# Point mutations in a minibinder against a Desulfovibrio phage tail protein

The target is a phage tail protein from Desulfovibrio.

Target sequence: MSSIPTLYTFDPQTRVHTGSRPAQVLNGTPLTQSAYATTMPPPASIAEGHVARWTGTAWETVEDHRQHLDSTGTKQGGTPFWLPAQGDDWQSQPRYTEDLGPLPEGAITVRPEKPLSRLKEEKAHEIKAACDAAIVASLTMPASSPSSAEVSVAAASLAAVDPDGPDTLLALHTSRRDELLAAVDAADTVEAVQAVVVDYDV

Starting binder sequence: GPRRYYFIVVRVVEEDGVLVPIDPQVFADDDLPEDENERRARREFARLVEKYGKENVRLFFITNPAYLRERHR

Computed backbone of the complex, before any changes:
């Protein structure tokens, strides 16, 4: 008595291995011909990020960058990619392939970097905001969130004991601010922009 | 070098939505440690709060411009 052979099933459209079943038996004869199964076992191990696909005569291992549905029917996983040559930039939504095999030529799997000009704008904004905060702190410690009225009272109180004090504090802070902004303007690389340390010595 | 802070205690009144300072007092005696000047200011602040209410008194640690100028040299 022959043992019943195993059939290895694959998806009708993608041909990706899906599982196995015993051959059906008709009048004692195993039925080994099937449109969506083969008697050839798939590879014993598959590299991570790959699947076995039936070619019609053999199993092949192919890259699988696709998303897959979870138990709730929601697409999960997959390899996010961008195509810079097609205009993708740092704000573009990632793309996901529906195809088995390598990602399209020119694909990158890391989000495109922000332009240098945008990084300079962000740094300049940080410098200006920190200047305003440092001026306020120099007048109104220990208050953590002083009102504009409190800042005005503090400046007036300083002026009463040091008439040039308010203008001097403002000038020292804005001079430092302008120095830092000039350093950002002169920067030609991301590293040079990042090297500008925002510090008002307060 | 110059001390870091003027410790200022001041009474405030509101006039037409604007806070106006009354009689600011400076605690910056050069013959005292800076932490002693702070304690003196906090003591006067507490005294004025008791008399006028917390909303009508302010305590400021104002950066001495001379200190800041020396750090930028």
């Amino acid at each position: 008595m022959s043992s019943i052979p195993t059939l290895y099933t694959f998806d009708p459209q993608t041909r990706v291995h899906t599982g196995s079943r015993p051959a059906q038996v008709l009048n004692g004869t195993p039925l080994t011909q099937s449109a969506y199964a083969t008697t050839m076992p798939p590879p014993a191990s598959i590299a991570e990020g790959h699947v076995a696909r039936w070619t019609g005569t053999a199993w092949e291992t192919v890259e699988d960058h696709r998303q897959h549905l979870d138990s709730t029917g929601t697409k999960q996983g997959g390899t996010p990619f961008w195509l810079p040559a097609q205009g993708d930039d740092w704000q573009s939504q990632p793309r996901y392939t529906e195809d088995l095999g390598p990602l399209p030529e020119g694909a990158i799997t890391v989000r495109p970097e922000k332009p240098l000009s945008r990084l300079k704008e962000e740094k300049a904004h940080e410098i200006k905001a920190a200047c305003d905060a440092a001026i306020v702190a120099s007048l109104t410690m220990p208050a953590s969130s002083p009102s504009s009225a409190e800042v005005s009272v503090a400046a007036a109180s300083l002026a009463a004991v040091d008439p040039d004090g308010p203008d001097t504090l403002l000038a020292l802070h804005t001079s430092r601010r302008d120095e830092l902004l000039a350093a950002v303007d002169a920067a030609d690389t991301v590293e040079a922009v990042q090297a500008v340390v925002v510090d008002y010595d307060v | 070098g110059p001390r870091r802070y003027y410790f200022i205690v001041v009474r405030v009144v509101e006039e037409d939505g604007v806070l106006v300072p009354i009689d600011p007092q400076v605690f910056a005696d050069d013959d005292l440690p800076e932490d002693e000047n702070e304690r003196r200011a906090r003591r006067e602040f507490a005294r004025l709060v008791e008399k006028y209410g917390k909303e009508n008194v302010r305590l400021f640690f104002i950066t001495n411009p001379a200190y800041l100028r020396e750090r930028h040299r």

All structures and binding effects described here are computed predictions, and none has been measured.

## Isoleucine 62 to tryptophan

Mutating binder isoleucine 62 to tryptophan makes predicted affinity fall. In the starting design, Ile62 lies on the fourth strand and rests against target Leu139, Ala154 and Leu158. With tryptophan, the binder cannot be placed reliably on the target, which suggests that this hydrophobic patch has too little room for an indole ring. The starting design remains the current lead.

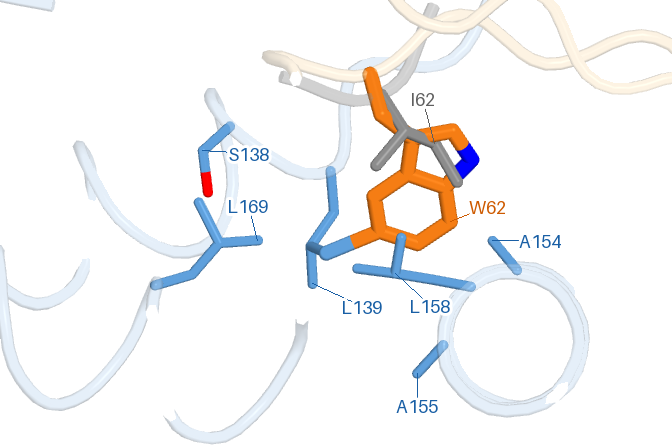
Isoleucine 62 to tryptophan, with the old side chain in gray, the new one in orange and target residues, including Leu139, Ala154 and Leu158, in blue. Only one of the repeated predictions is pictured each time, with dashes for its possible hydrogen bonds; the text follows the consensus of the predictions, so the two can differ.

## Threonine 63 to phenylalanine

Changing the adjacent threonine 63 to phenylalanine leaves predicted affinity about the same. Both residues form a backbone-to-backbone hydrogen bond with target Ser138 and contact Ser138 and Leu169, and the ring also reaches target Asp201. A backbone bond needs no particular side chain, which may explain the tolerance. Thr63 is retained.

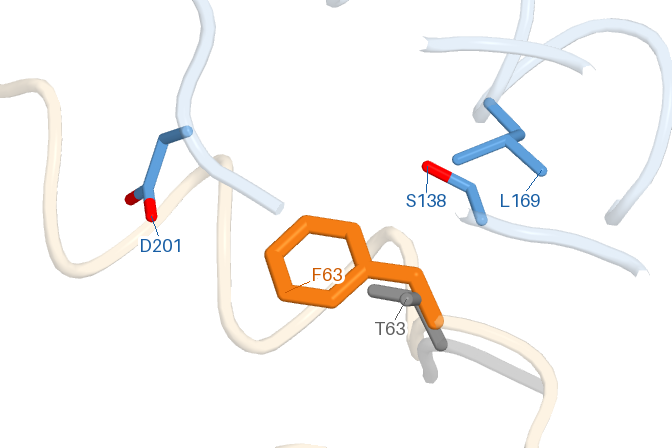
Threonine 63 to phenylalanine, beside target Ser138, Leu169 and Asp201.

## Isoleucine 8 to tryptophan

Predicted affinity falls when isoleucine 8, on the binder's first strand, becomes tryptophan. Ile8 sits against target Ser157, whereas the candidate has no dependable modelled binding position. The strand probably lies too close to the target helix to admit so large a residue, and the mutation is dropped.

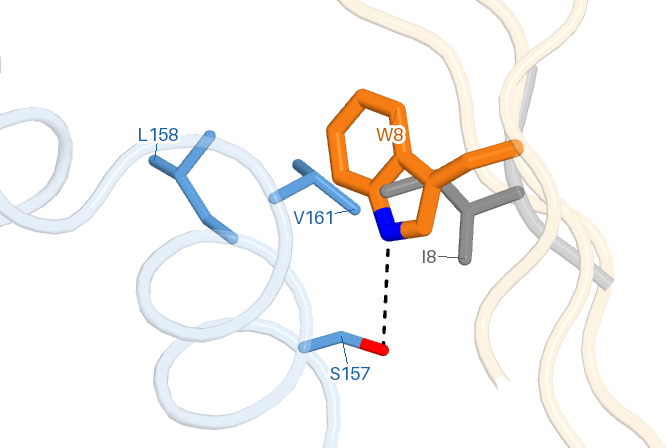
Isoleucine 8 to tryptophan, with target Ser157, Leu158 and Val161.

## Leucine 59 to glutamine

With leucine 59 changed to glutamine on the binder's fourth strand, predicted affinity rises. Leu59 only grazes target Met141 and Pro142, and the polar glutamine makes no lasting target contact. The new interactions lie elsewhere: binder Tyr6 meets target Val161, binder Pro24 meets target Ala160, and binder Arg69 hydrogen bonds to target Thr168. Any benefit appears indirect, since the contacts at position 59 do not explain it. This candidate becomes the current lead.

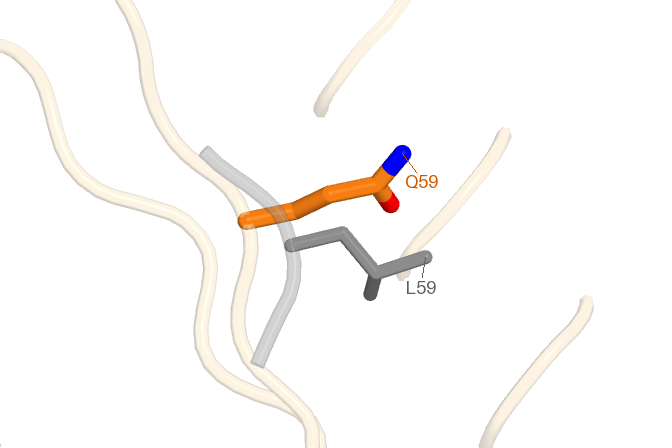
Leucine 59 to glutamine, with no target residue near enough to be shown.

## Proline 65 to arginine

Mutation of proline 65 to arginine brings a steep fall in predicted affinity. Pro65, in the binder's second helix, nestles against target Leu158, Gly165, Thr168 and Leu169. The arginine candidate yields no trustworthy arrangement of the complex. Glycine lets a compact ring approach the target helix closely, and a long, charged side chain plausibly cannot fit the same space. Pro65 stays.

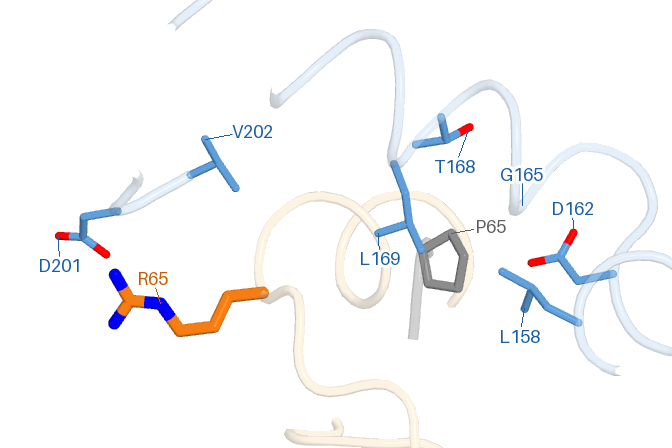
Proline 65 to arginine, overlaid on the earlier design's pose, among target residues including Leu158, Gly165, Thr168 and Leu169.

## Phenylalanine 61 to arginine

Predicted affinity rises sharply on changing phenylalanine 61 to arginine. On the binder's fourth strand, Phe61 lies against target Met141 and Pro142 and shares a backbone hydrogen bond with Met141. In this model arginine keeps only the packing against Met141, and binder Tyr6 loses its contact with target Val161.

These losses do not account for the gain. One possibility is that arginine suits a partly exposed site, where its aliphatic stem can touch methionine while its charged tip stays in water. The current lead now carries Gln59 and Arg61.

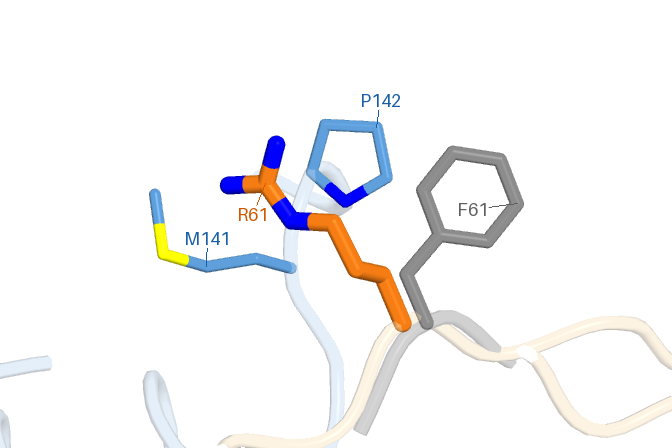
Phenylalanine 61 to arginine, next to target Met141 and Pro142.

## Tyrosine 6 to methionine

The next candidate changes tyrosine 6 to methionine, and predicted affinity rises. From the binder's first strand, Tyr6 contacts target Leu158 and Asp162 and hydrogen bonds to the latter. Methionine touches only Leu158, while Asp162 gains a contact with binder Pro65 and a salt bridge with binder Arg69. Removing the ring may free the aspartate for these partners.

Elsewhere, target Val202 gains a contact with binder Leu68 but loses a hydrogen bond from binder Arg4, and binder Ile62 and Pro65 part from target Ala154 and Leu169, respectively. Met6 joins Gln59 and Arg61 in the current lead.

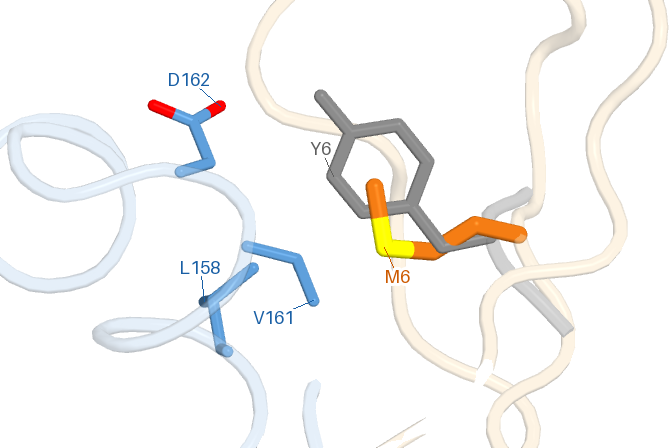
Tyrosine 6 to methionine, facing target Leu158, Val161 and Asp162.

## Valine 13 to glutamate

Predicted affinity holds steady when valine 13 becomes glutamate. Neither residue makes a persistent target contact from this position on the binder's first strand, so the added charge presumably stays clear of the interface. The current lead keeps Val13.

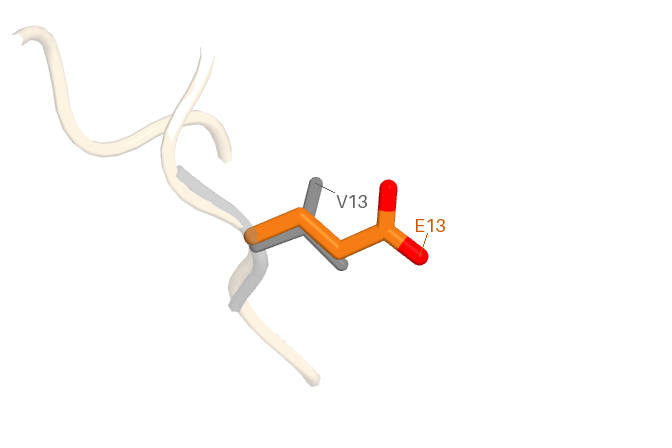
Valine 13 to glutamate, with no target residue within drawing range.

## Proline 21 to valine

Changing proline 21 to valine, on the binder's second strand, causes predicted affinity to fall. Proline sits against target Ala156, while valine only brushes Val153, Ala156 and Ser157. Binder Met6, Val12 and Pro24 also lose their respective contacts with target Leu158, Val153 and Ser157, although Pro24 gains target Val161 and binder Arg4 and Tyr5 hydrogen bond to the backbone of target Val202. The rigid proline may help seat the sheet along the target helix, and it is retained.

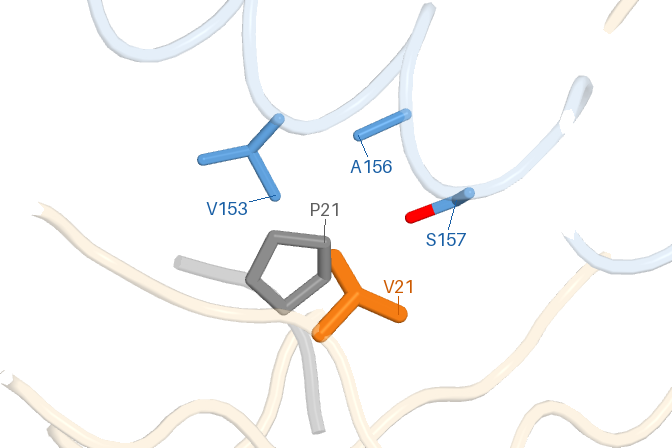
Proline 21 to valine, alongside target Val153, Ala156 and Ser157.

## Isoleucine 8 to threonine

Binder isoleucine 8 to threonine has little effect on predicted affinity. The smaller residue has only a faint contact with target Ser157, and gains and losses around target Leu169, Asp162, Asp201 and Val202 appear to balance. Together with the tryptophan result, this suggests that the site accepts a smaller beta-branched residue more readily than added bulk. Ile8 stays.

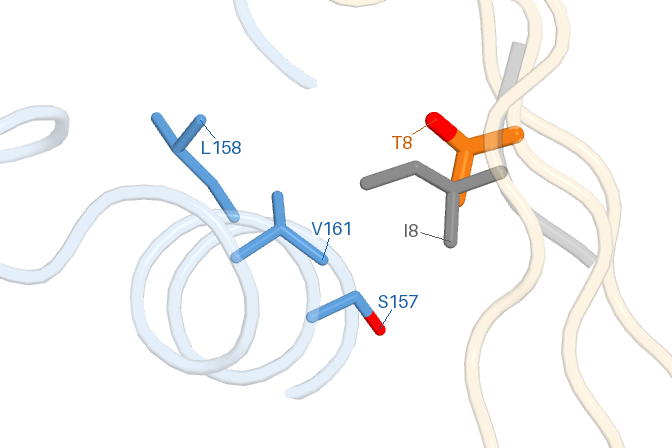
Isoleucine 8 to threonine, near target Ser157, Leu158 and Val161.

## Valine 10 to lysine

A large fall in predicted affinity follows the mutation of valine 10 to lysine on the binder's first strand. Valine lightly touches target Val153 and Ser157. Lysine presses against both and hydrogen bonds to Ser157, but binder Pro24 loses its hold on target Ser157 and Ala160. The new bond probably cannot repay the cost of partly burying a charge and disturbing that loop. The mutation is discarded.

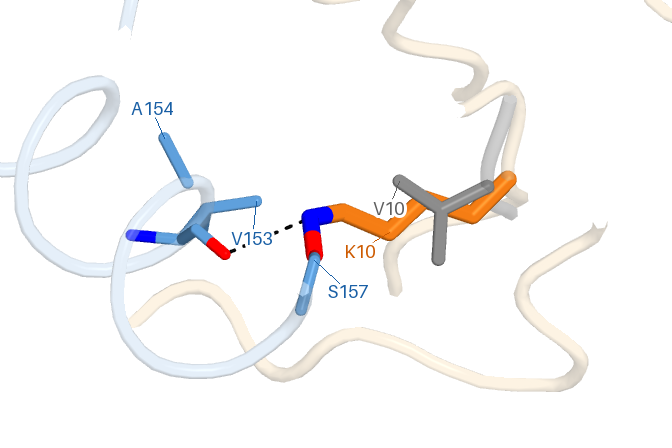
Valine 10 to lysine, opposite target Val153, Ala154 and Ser157.

## Valine 10 to methionine

When binder valine 10 becomes methionine, predicted affinity is essentially unchanged. Methionine just skims target Ser157. Binder Leu19 and Pro21 gain contacts with target Ala149 and Val153, respectively, while binder Val12 and Pro24 lose those with Val153 and Ala160. Tolerance of a long, neutral chain suggests that lysine's charge matters more than its length. Val10 is kept.

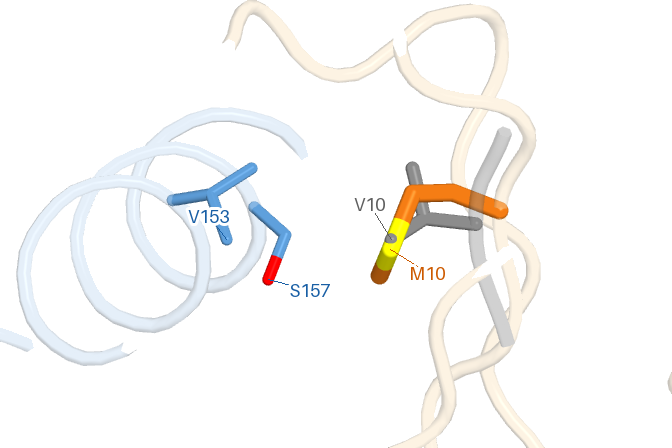
Valine 10 to methionine, with target Val153 and Ser157.

## Arginine 71 to lysine

Mutating arginine 71 to lysine in the binder's second helix leaves predicted affinity roughly level. Lysine still contacts target Val202 and hydrogen bonds to its backbone, but the salt bridge to target Asp201 disappears, as does the contact between binder His72 and Val202. That bridge seems dispensable, at least while the positive charge remains. The current lead retains Arg71.

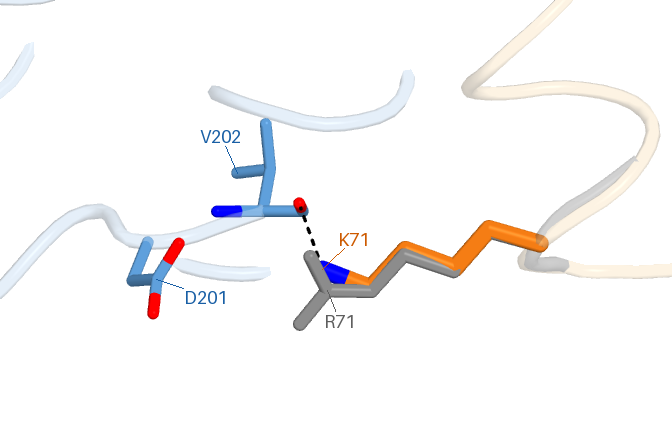
Arginine 71 to lysine, beside target Asp201 and Val202.

## Glutamine 59 to leucine

Predicted affinity barely moves when binder glutamine 59 reverts to leucine. Glutamine has no stable target contact, and leucine regains only a glancing one with target Met141. The earlier advantage of glutamine is not evident with Met6 and Arg61 present, so it may depend on the surrounding sequence. Gln59 is still carried forward.

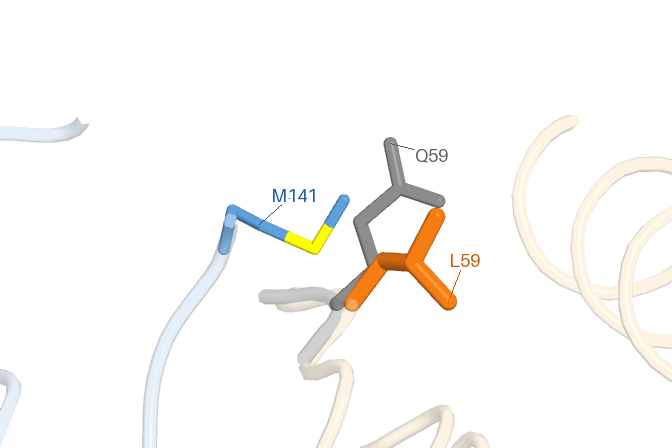
Glutamine 59 to leucine, near target Met141.

## Methionine 6 to tryptophan

With binder methionine 6 changed to tryptophan, predicted affinity falls. The indole reaches target Val161 and Asp162 as well as Leu158, and binder Arg4 and Tyr5 gain hydrogen bonds to the backbone of target Val202. However, binder Pro65 trades target Asp162 for Leu169, and binder Thr63 and Leu68 lose target Leu169 and Val202, respectively. Like tyrosine, tryptophan may crowd Asp162 at the expense of the binder's second helix. Met6 stays.

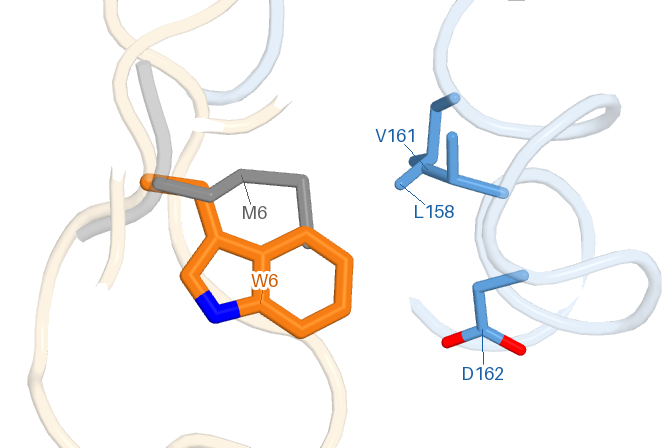
Methionine 6 to tryptophan, facing target Leu158, Val161 and Asp162.

## Arginine 61 to phenylalanine

Reverting binder arginine 61 to phenylalanine makes predicted affinity fall sharply. In this comparison both residues contact target Met141 and form the backbone hydrogen bond to it, so local contacts again offer no explanation. Farther away, binder Met6, Val12 and Pro65 lose target Leu158, Val153 and Asp162, respectively, while contacts form at target Val161, Leu169 and Val202. The preference for arginine thus holds in two sequence backgrounds, and Arg61 is kept.

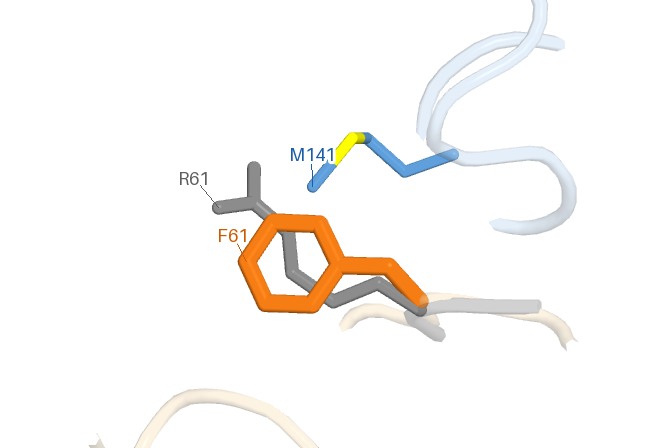
Arginine 61 to phenylalanine, next to target Met141.

## Methionine 6 to leucine

The candidate changing binder methionine 6 to leucine has much the same predicted affinity as the current lead. Leucine touches target Leu158 more lightly, and other contacts are unchanged. This fits the inference that the position favors an aliphatic residue that leaves target Asp162 uncovered. Met6 is retained.

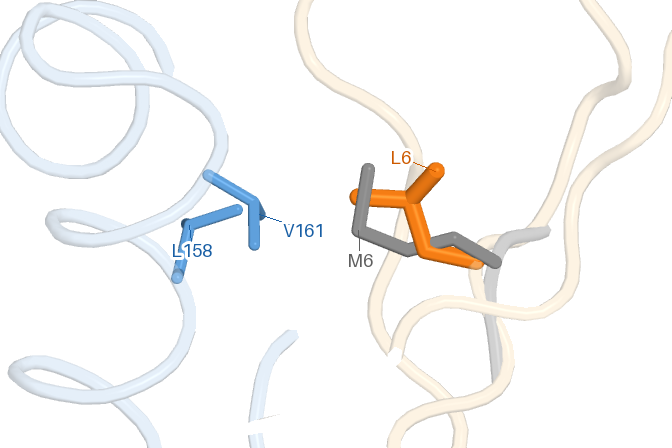
Methionine 6 to leucine, with target Leu158 and Val161.

## Proline 24 to histidine

Predicted affinity falls steeply when proline 24, in a binder loop, becomes histidine. Proline lies against target Ser157 and Ala160, whereas histidine contacts Val161 instead. Binder Pro21 shifts from target Ala156 to Val153, and binder Leu68 and Arg71 each lose an interaction with target Val202, although binder Arg4 and Leu19 gain contacts. A larger residue without proline's backbone restraint probably alters how the whole binder sits. The mutation is not adopted.

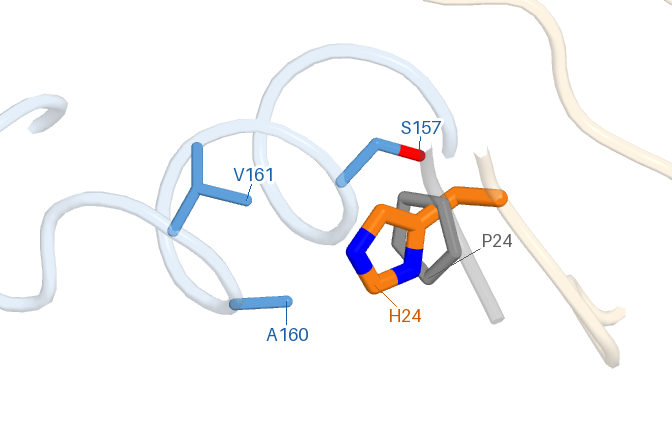
Proline 24 to histidine, alongside target Ser157, Ala160 and Val161.

## The resulting design and the target's preferences

The best design overall combines tyrosine 6 to methionine, leucine 59 to glutamine and phenylalanine 61 to arginine. Its predicted affinity is far above that of the starting design, and its interface is modelled with confidence.

Final binder sequence: GPRRYMFIVVRVVEEDGVLVPIDPQVFADDDLPEDENERRARREFARLVEKYGKENVRQFRITNPAYLRERHR

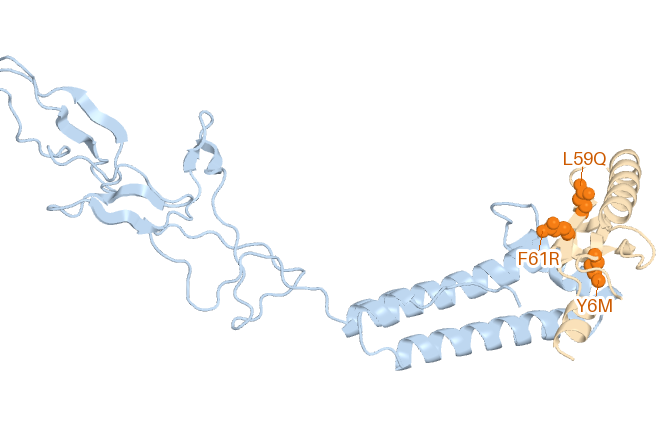
The final complex, with the target in pale blue, the binder in pale orange and side chains that differ from the start as orange spheres.

The predictions favor a binder whose fourth strand pairs with the backbone of target Ser138 and Met141 through positions 63 and 61. Arginine is strongly preferred over phenylalanine at 61, while 63 accepts threonine or phenylalanine. Binder Phe60 and Ile62 supply hydrophobic packing beside these bonds, and compact prolines at 21, 24 and 65 fit against the target's helical surface from Ala156 to Thr168.

At binder position 6, the models favor methionine or leucine near target Leu158, apparently leaving target Asp162 available to binder Pro65 and Arg69. Isoleucine or threonine serves at binder position 8, valine or methionine at 10, and arginine or lysine at 71, beside target Val202.

The predictions disfavor large aromatic residues at binder positions 6, 8 and 62, lysine at 10, and each tested replacement of an interface proline. Across much of this surface, they reward side chains that preserve the fit of their neighbors over larger ones that add contacts of their own.